The target is a DUF5082 family protein from Bacillaceae.

Target sequence: MRPLSYYLSFLQSALAEKKEQLKRLKSCEAELDGLQNELNQNQKLAKDPELTSKTWKGTLSNQFEEVREALSFSYKHISHNQLNSVLTSIENKIEEIKAEIQSLESNIAAETARIEREKREEREERAE

Starting nanobody, numbered sequentially rather than by an antibody scheme: QVQLVESGGGLVQAGGSLRLSCTASGYTSGILFMAWYRQAPGKERELVAAITTGGSTFYADSVKGRFTISRDNTKNTVSLQMDSLKPEDTAVYYCNAAQADLSRGRLEDFWGQGTQVTVSS

Folding the sequences together gives this model.
């Protein structure tokens, strides 16, 4: 009986660890979503139409447009390819942890029921 | 399928020490915890020590202060350092690993073949 109650306490500790991991991954996902939004905003600023050829004289305006296009491409690559890949990996890990939590909860419920059944059987034996 | 390979058992004098080792293989990333159980003849298999991936540990009262479980997360190896051994520690020791079974929504346990520990008085 009592060595098996150590098992229940251990399962509950493992569940608490997984719930904390889930919280941290969700927080990390939110931070990366925020970073992606910030990069998209900076890309929009780099394409600000106020920096048109009327604002810049001749050759400088052409060179500025080339830099703006290169910067916009770099932001798009970073925000679409690299961050999306990382976010996808985090989302996959979150789903894995949710499934592990469900499995732990199922085993905790089964162990709790087993312990309660054994306590009931002990009371019945003493009453007889 | 997860396979567990145990080593380190043997015969030792009372008061002596042994270190058991177990390495898990055949998995991708789903081992939630590893544990050592033991079974003496005529007795039920009992939990001795367990450790999670986060490092939380549990010990049976009969071994607290004498046994130490540790895990190498990079190799998925669990070890049990057994000090101040007593004749009552004589048993077959089994490595256990638990993995989430996504199709059944519960944990699946995997077991090693067992290693004999004998403590002579």
């Amino acid at each position: 009986m009592r060595p098996l109650s150590y098992y229940l306490s251990f399962l509950q500790s493992a569940l608490a660890e997984k719930k904390e991991q889930l919280k941290r991954l969700k927080s990390c996902e939110a931070e990366l979503d925020g970073l992606q939004n910030e990069l998209n905003q900076n890309q929009k600023l780099a394409k600000d139409p106020e920096l048109t050829s009327k604002t810049w004289k001749g050759t400088l305006s052409n060179q500025f447009e080339e830099v703006r296009e290169a910067l916009s491409f770099s932001y798009k690559h970073i925000s679409h390819n690299q961050l999306n890949s990382v976010l996808t990996s985090i989302e996959n890990k979150i789903e894995e942890i949710k499934a592990e939590i469900q499995s732990l909860e199922s085993n905790i419920a089964a162990e709790t029921a087993r312990i309660e059944r054994e306590k009931r059987e002990e009371r019945e034996e003493r009453a007889e | 399928q997860v396979q567990l390979v145990e080593s380190g058992g043997g015969l030792v004098q009372a008061g002596g020490s042994l270190r058991l080792s177990c390495t898990a293989s055949g998995y991708t990333s789903g081992i939630l915890f590893m544990a050592w159980y033991r079974q003496a003849p005529g007795k039920e298999r009992e939990l001795v020590a367990a450790i999670t991936t986060g490092g939380s540990t549990f010990y049976a009262d009969s071994v607290k202060g004498r046994f130490t479980i540790s895990r190498d997360n990079t190799k998925n190896t669990v070890s049990l350092q057994m000090d101040s051994l007593k004749p009552e520690d004589t048993a077959v020791y089994y490595c256990n690993a638990a993995q989430a079974d996504l199709s059944r929504g519960r944990l699946e346990d995997f077991w090693g073949q067992g290693t004999q520990v004998t403590v002579s008085s």

Every structure and every verdict on binding here comes from computation rather than experiment.

What happens when F33Y adds a hydroxyl to an aromatic ring in the binder's CDR1? The substitution is predicted to be tolerated, with no real gain, so the starting design remains the reference for comparison. Tyrosine rests against the target's F10 and L11 just as phenylalanine does. The ring apparently does the same job, and the hydroxyl finds no new partner.

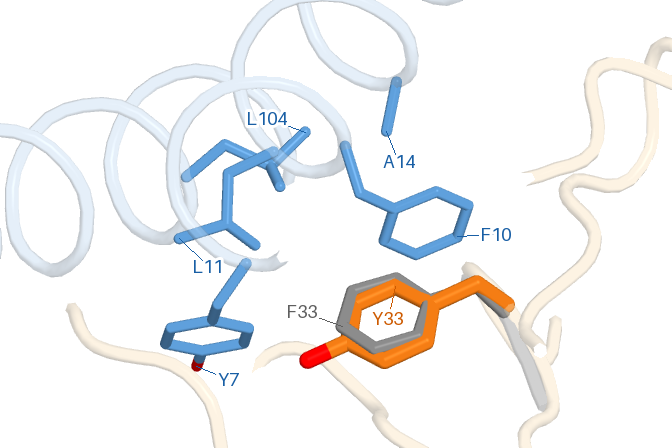
F33Y, with the old side chain in gray, the new one in orange, and target residues Y7, F10, L11, A14 and L104 in blue. The close-ups each come from a single predicted structure, whose polar contacts are dashed; only those that persist from model to model count as bonds in the text.

How does G30N fare, giving a CDR1 glycine an amide side chain? This candidate is a better predicted binder and becomes the reference. Glycine only grazes the target's E96 and E100, whereas asparagine hydrogen-bonds to both, and the binder's L102 also gains contact with E100. An amide can donate hydrogen bonds to carboxylates, which probably explains its fit to this acidic stretch of helix.

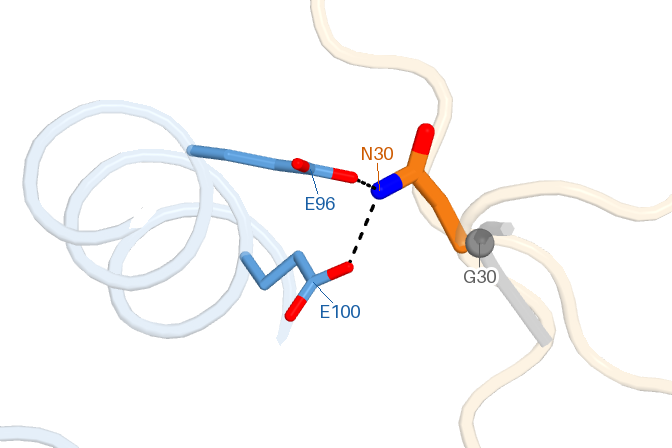
G30N beside target residues E96 and E100.

What about L102R, which puts a positive charge in CDR3? It is predicted to impair binding and is dropped. Leucine lies against the target's A99 and E100, but arginine keeps only A99, and the binder shifts its position. Although glutamates are nearby, no salt bridge appears, suggesting that a compact nonpolar side chain suits this spot better than a long charged one.

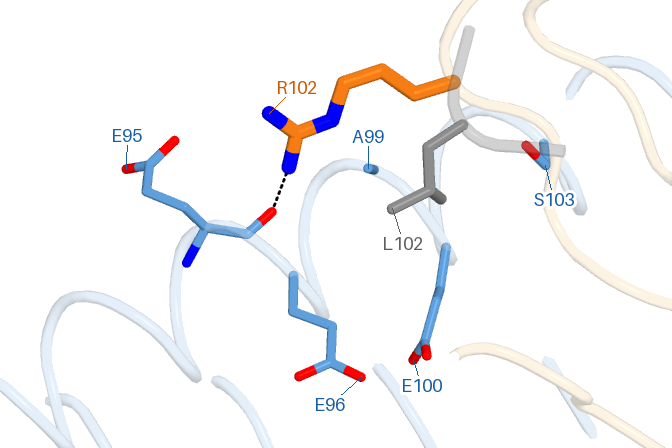
L102R with target residues E95, E96, A99, E100 and S103.

What follows from N30L+L102V, which makes the CDR1 site nonpolar and shortens the CDR3 side chain? The candidate is a far poorer predicted binder, and the reference stands. It cannot be placed reliably on the target, so its contacts are unknown. Leucine cannot make asparagine's hydrogen bonds to the target's E96 and E100, and valine may fall short of A99 and E100, but the two effects cannot be separated.

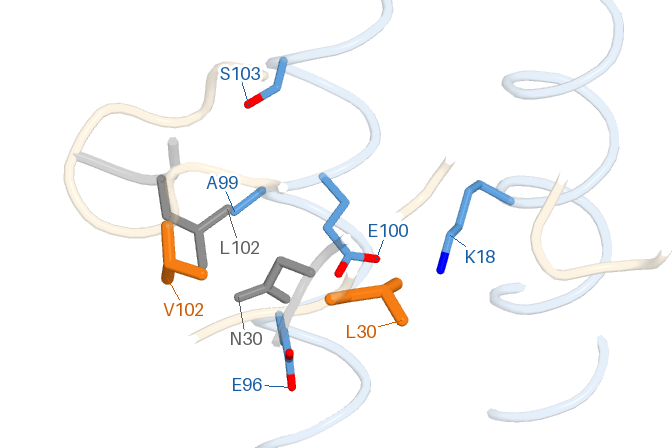
N30L+L102V laid onto the reference pose, with target residues K18, E96, A99, E100 and S103.

Does removing a single methyl group in CDR2, through T52S, matter? The calculation favors it, and S52 joins N30 in the reference. Serine keeps the hydrogen bond to the target's E17 and the contacts with F10 and A14, but no longer presses against E17. Elsewhere, the binder's framework residue L47 meets target Y7, while its L107 loses a backbone hydrogen bond to target N107. The hydroxyl seems to be the useful part, and shedding the methyl may let the binder settle more comfortably.

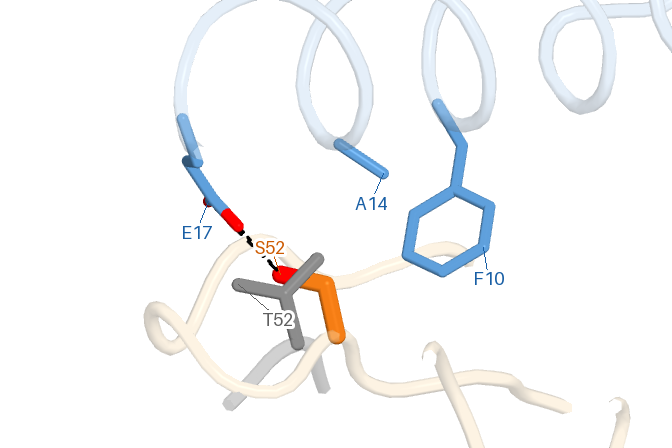
T52S among target residues F10, A14 and E17.

Suppose one side chain shrinks in CDR1 while another grows in CDR3: how does F33A+A100L do? It is predicted to be severely damaging and is not kept. In the reference, the binder's F33 touches target Y7, F10 and L11, and its A100 sits against target E100. The candidate has no dependable bound arrangement. Alanine may leave a hollow at the hydrophobic patch, leucine may crowd the target, or both.

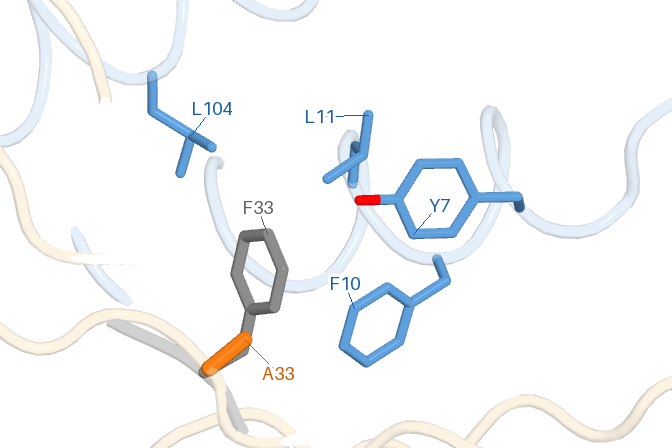
F33A laid onto the reference pose, with target residues Y7, F10, L11 and L104.

And if two alanines grow, in CDR2 and CDR3, with A50R+A100V? The calculation strongly disfavors the pair, leaving the reference unchanged. The binder's A50 and A100 lie against the target's F10 and E100 respectively, and their replacements yield no trustworthy complex. A large charged group probably fits badly where a methyl meets the ring, though branched valine could also be responsible.

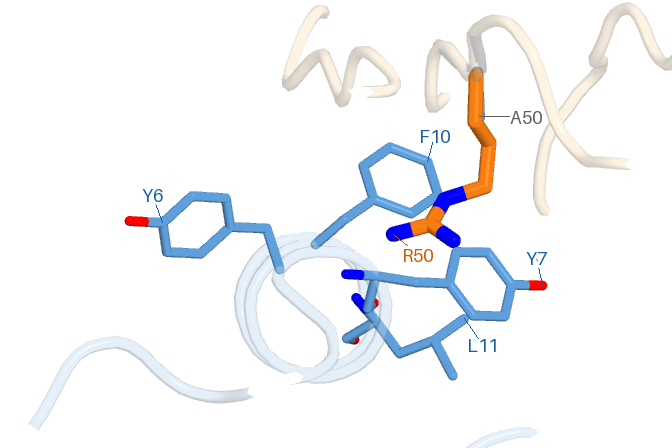
A50R superimposed on the reference pose, with target residues Y6, Y7, F10 and L11.

What does G54S do by adding a small polar side chain to CDR2? It is predicted to impair binding greatly, so glycine stays. Glycine hydrogen-bonds to the target's E17 through its backbone, and serine also bonds to E17. However, the binder's S56 loses its backbone bond to that glutamate, and its N30 loses packing against target E100. Glycine allows backbone shapes that other residues resist, so serine may distort the loop and disturb the wider interface.

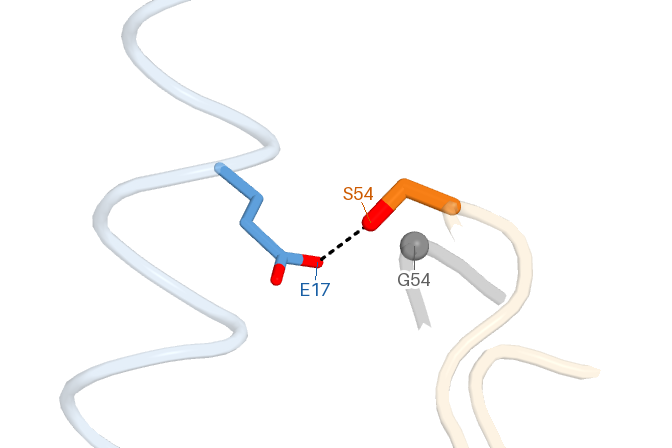
G54S next to target residue E17.

How about F33I+S103G, trading the CDR1 ring for a branched side chain and a CDR3 serine for glycine? Together they are predicted to improve binding, and both enter the reference. Isoleucine contacts only the target's F10, where phenylalanine also reaches Y7 and L11. Binder position 103 makes no consistent contact before or after. The contacts therefore do not explain the gain, which might come from a better fit at 33, a freer CDR3 backbone, or both.

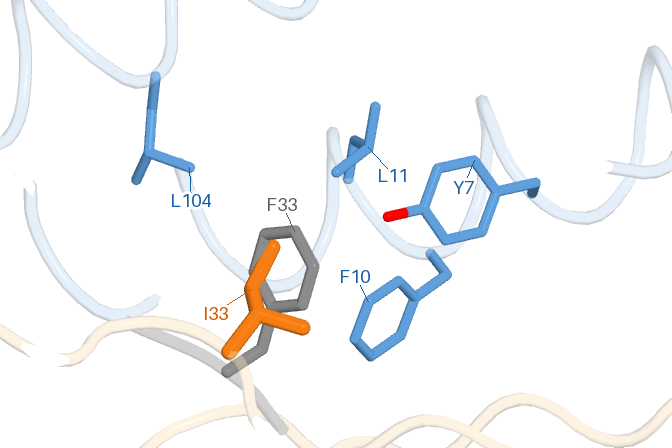
F33I with target residues Y7, F10, L11 and L104.

What comes of D101S+G105P, which removes a charge from CDR3 and stiffens the loop? Predicted binding is about the same, and neither substitution is carried forward. Aspartate and serine alike only brush the target's S103. Glycine at 105 skims target Q102, S103 and S106, while proline gains a backbone hydrogen bond to S106. The binder's R106 also comes to rest on target N107, yet these additions bring no net computed benefit.

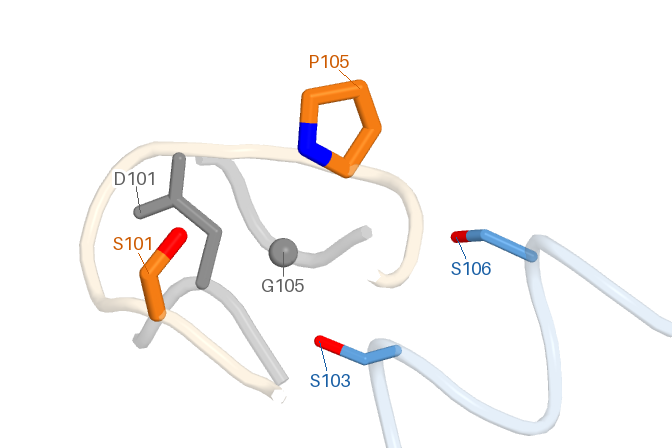
D101S+G105P near target residues S103 and S106.

What does G105P do on its own? It is predicted to be neutral, and the reference keeps glycine. The backbone hydrogen bond to the target's S106 again replaces glancing contacts, which ties that bond to the proline substitution. Proline has no backbone NH, so it must act as the acceptor. A bond like this may do little more than replace one to water.

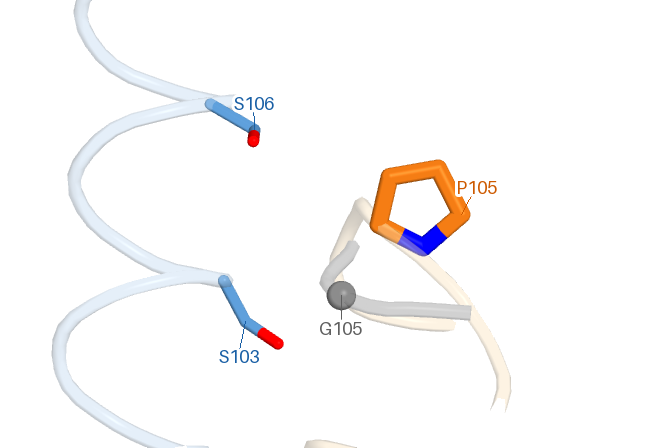
G105P alone, with target residues S103 and S106.

How does the calculation respond to T57F, a new aromatic ring in CDR2? It finds essentially no difference, and the reference holds. Threonine and phenylalanine both have only marginal contact with the target's F10. The added bulk presumably points where it cannot engage that ring.

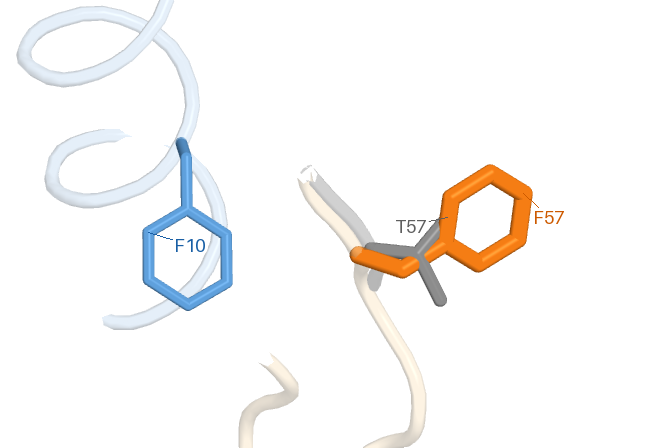
T57F and target residue F10.

Does neutralizing a CDR3 acid with D109Q change anything? The candidate is neither a better nor a poorer predicted binder, so it is set aside. Neither aspartate nor glutamine stays in contact with the target, which suggests that this charge has little bearing on the interface.

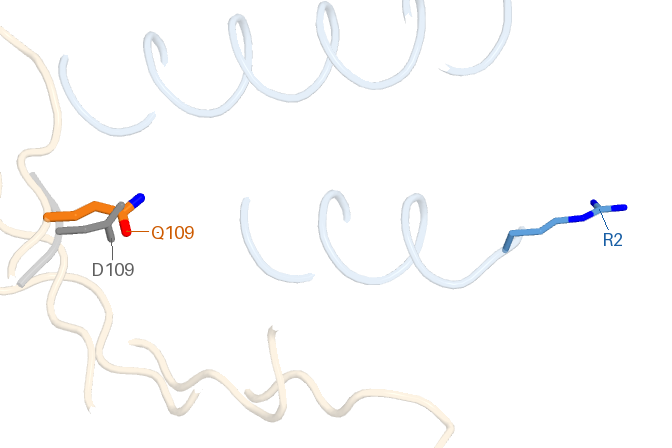
D109Q shown with target residue R2.

What if a lysine accompanies the proline in CDR3, as Q99K+G105P? The pair is predicted to be tolerated but does not displace the reference. Binder position 99 has no lasting target contact as glutamine or lysine, and P105 makes its backbone bond to target S106 as before. Since the outcome matches that of G105P alone, the lysine appears to add little.

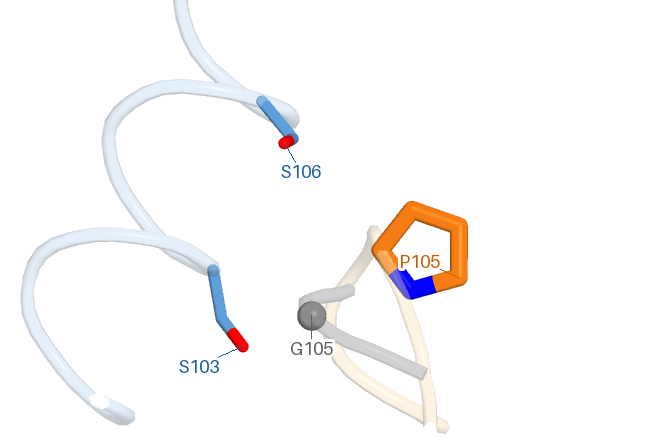
G105P in this candidate, beside target residues S103 and S106.

What happens when D109G removes that CDR3 aspartate's side chain altogether? Computed binding hardly moves, and the reference is retained. Glycine, like aspartate, makes no persistent contact with the target. Taken with D109Q, this suggests a position that is fairly indifferent to losing either charge or bulk.

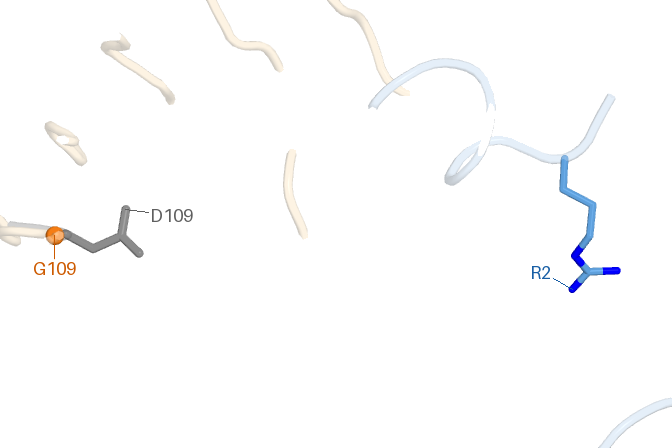
D109G shown with target residue R2.

How does I33E+L102N fare, making nonpolar sites in CDR1 and CDR3 polar? It is a much poorer predicted binder and is discarded. In the reference, the binder's I33 meets target F10 and its L102 meets target A99, but no convincing placement emerges for the candidate. Burying a carboxylate beside a phenyl ring is generally costly, and asparagine offers less nonpolar surface than leucine, so either substitution could contribute.

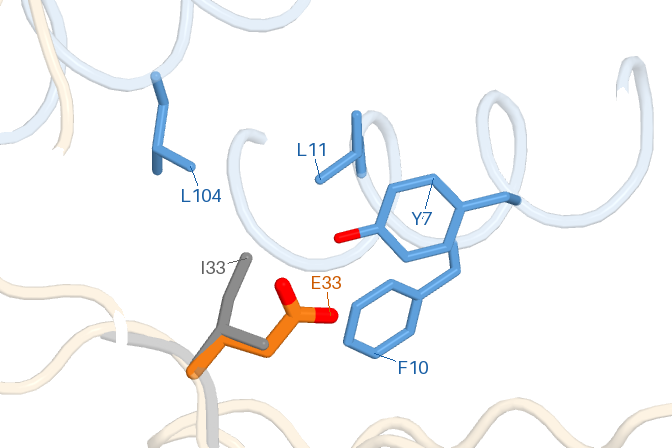
I33E laid onto the reference pose, with target residues Y7, F10, L11 and L104.

The best design overall carries G30N+F33I+T52S+S103G. It is a far better predicted binder than the starting nanobody, although its modelled interface is only moderately certain.

Final sequence: QVQLVESGGGLVQAGGSLRLSCTASGYTSNILIMAWYRQAPGKERELVAAISTGGSTFYADSVKGRFTISRDNTKNTVSLQMDSLKPEDTAVYYCNAAQADLGRGRLEDFWGQGTQVTVSS

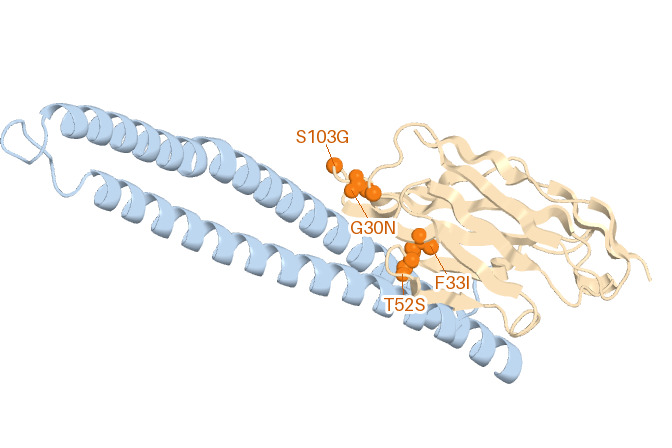
The whole final complex, with the target in pale blue, the binder in pale orange and the side chains that differ from the start as orange spheres.

What, then, does this target want from a binder? The predictions favor nonpolar cover for the patch around its F10. The binder's I33, A50 and F58 all meet that ring, with F58 also reaching target P3, Y6 and Y7, and L47 resting on Y7. Binder position 33 seems to need a substantial, largely nonpolar side chain, though not necessarily an aromatic one.

At the target's glutamates, the predictions favor small, neutral hydrogen-bond donors. The binder's S52, S56 and G54 backbone gather around target E17, while its N30 bridges target E96 and E100. Nonpolar binder side chains line that same helix: L32 on target E100 and L104, A100 on target E100, L102 on target A99, and L107 on target S103 and N107. The binder's R106 adds a backbone bond to target S103.

The calculation disfavors serine in place of the binder's G54 and arginine in place of its L102. It also argues against alanine or glutamate at 33, leucine at 30, arginine at 50, larger residues at 100, and valine or asparagine at 102, although these appear only in paired substitutions. The changes tried at binder positions 57, 99, 101, 105 and 109, at or beyond the edge of the interface, leave predicted binding about where it is, even when they add a hydrogen bond.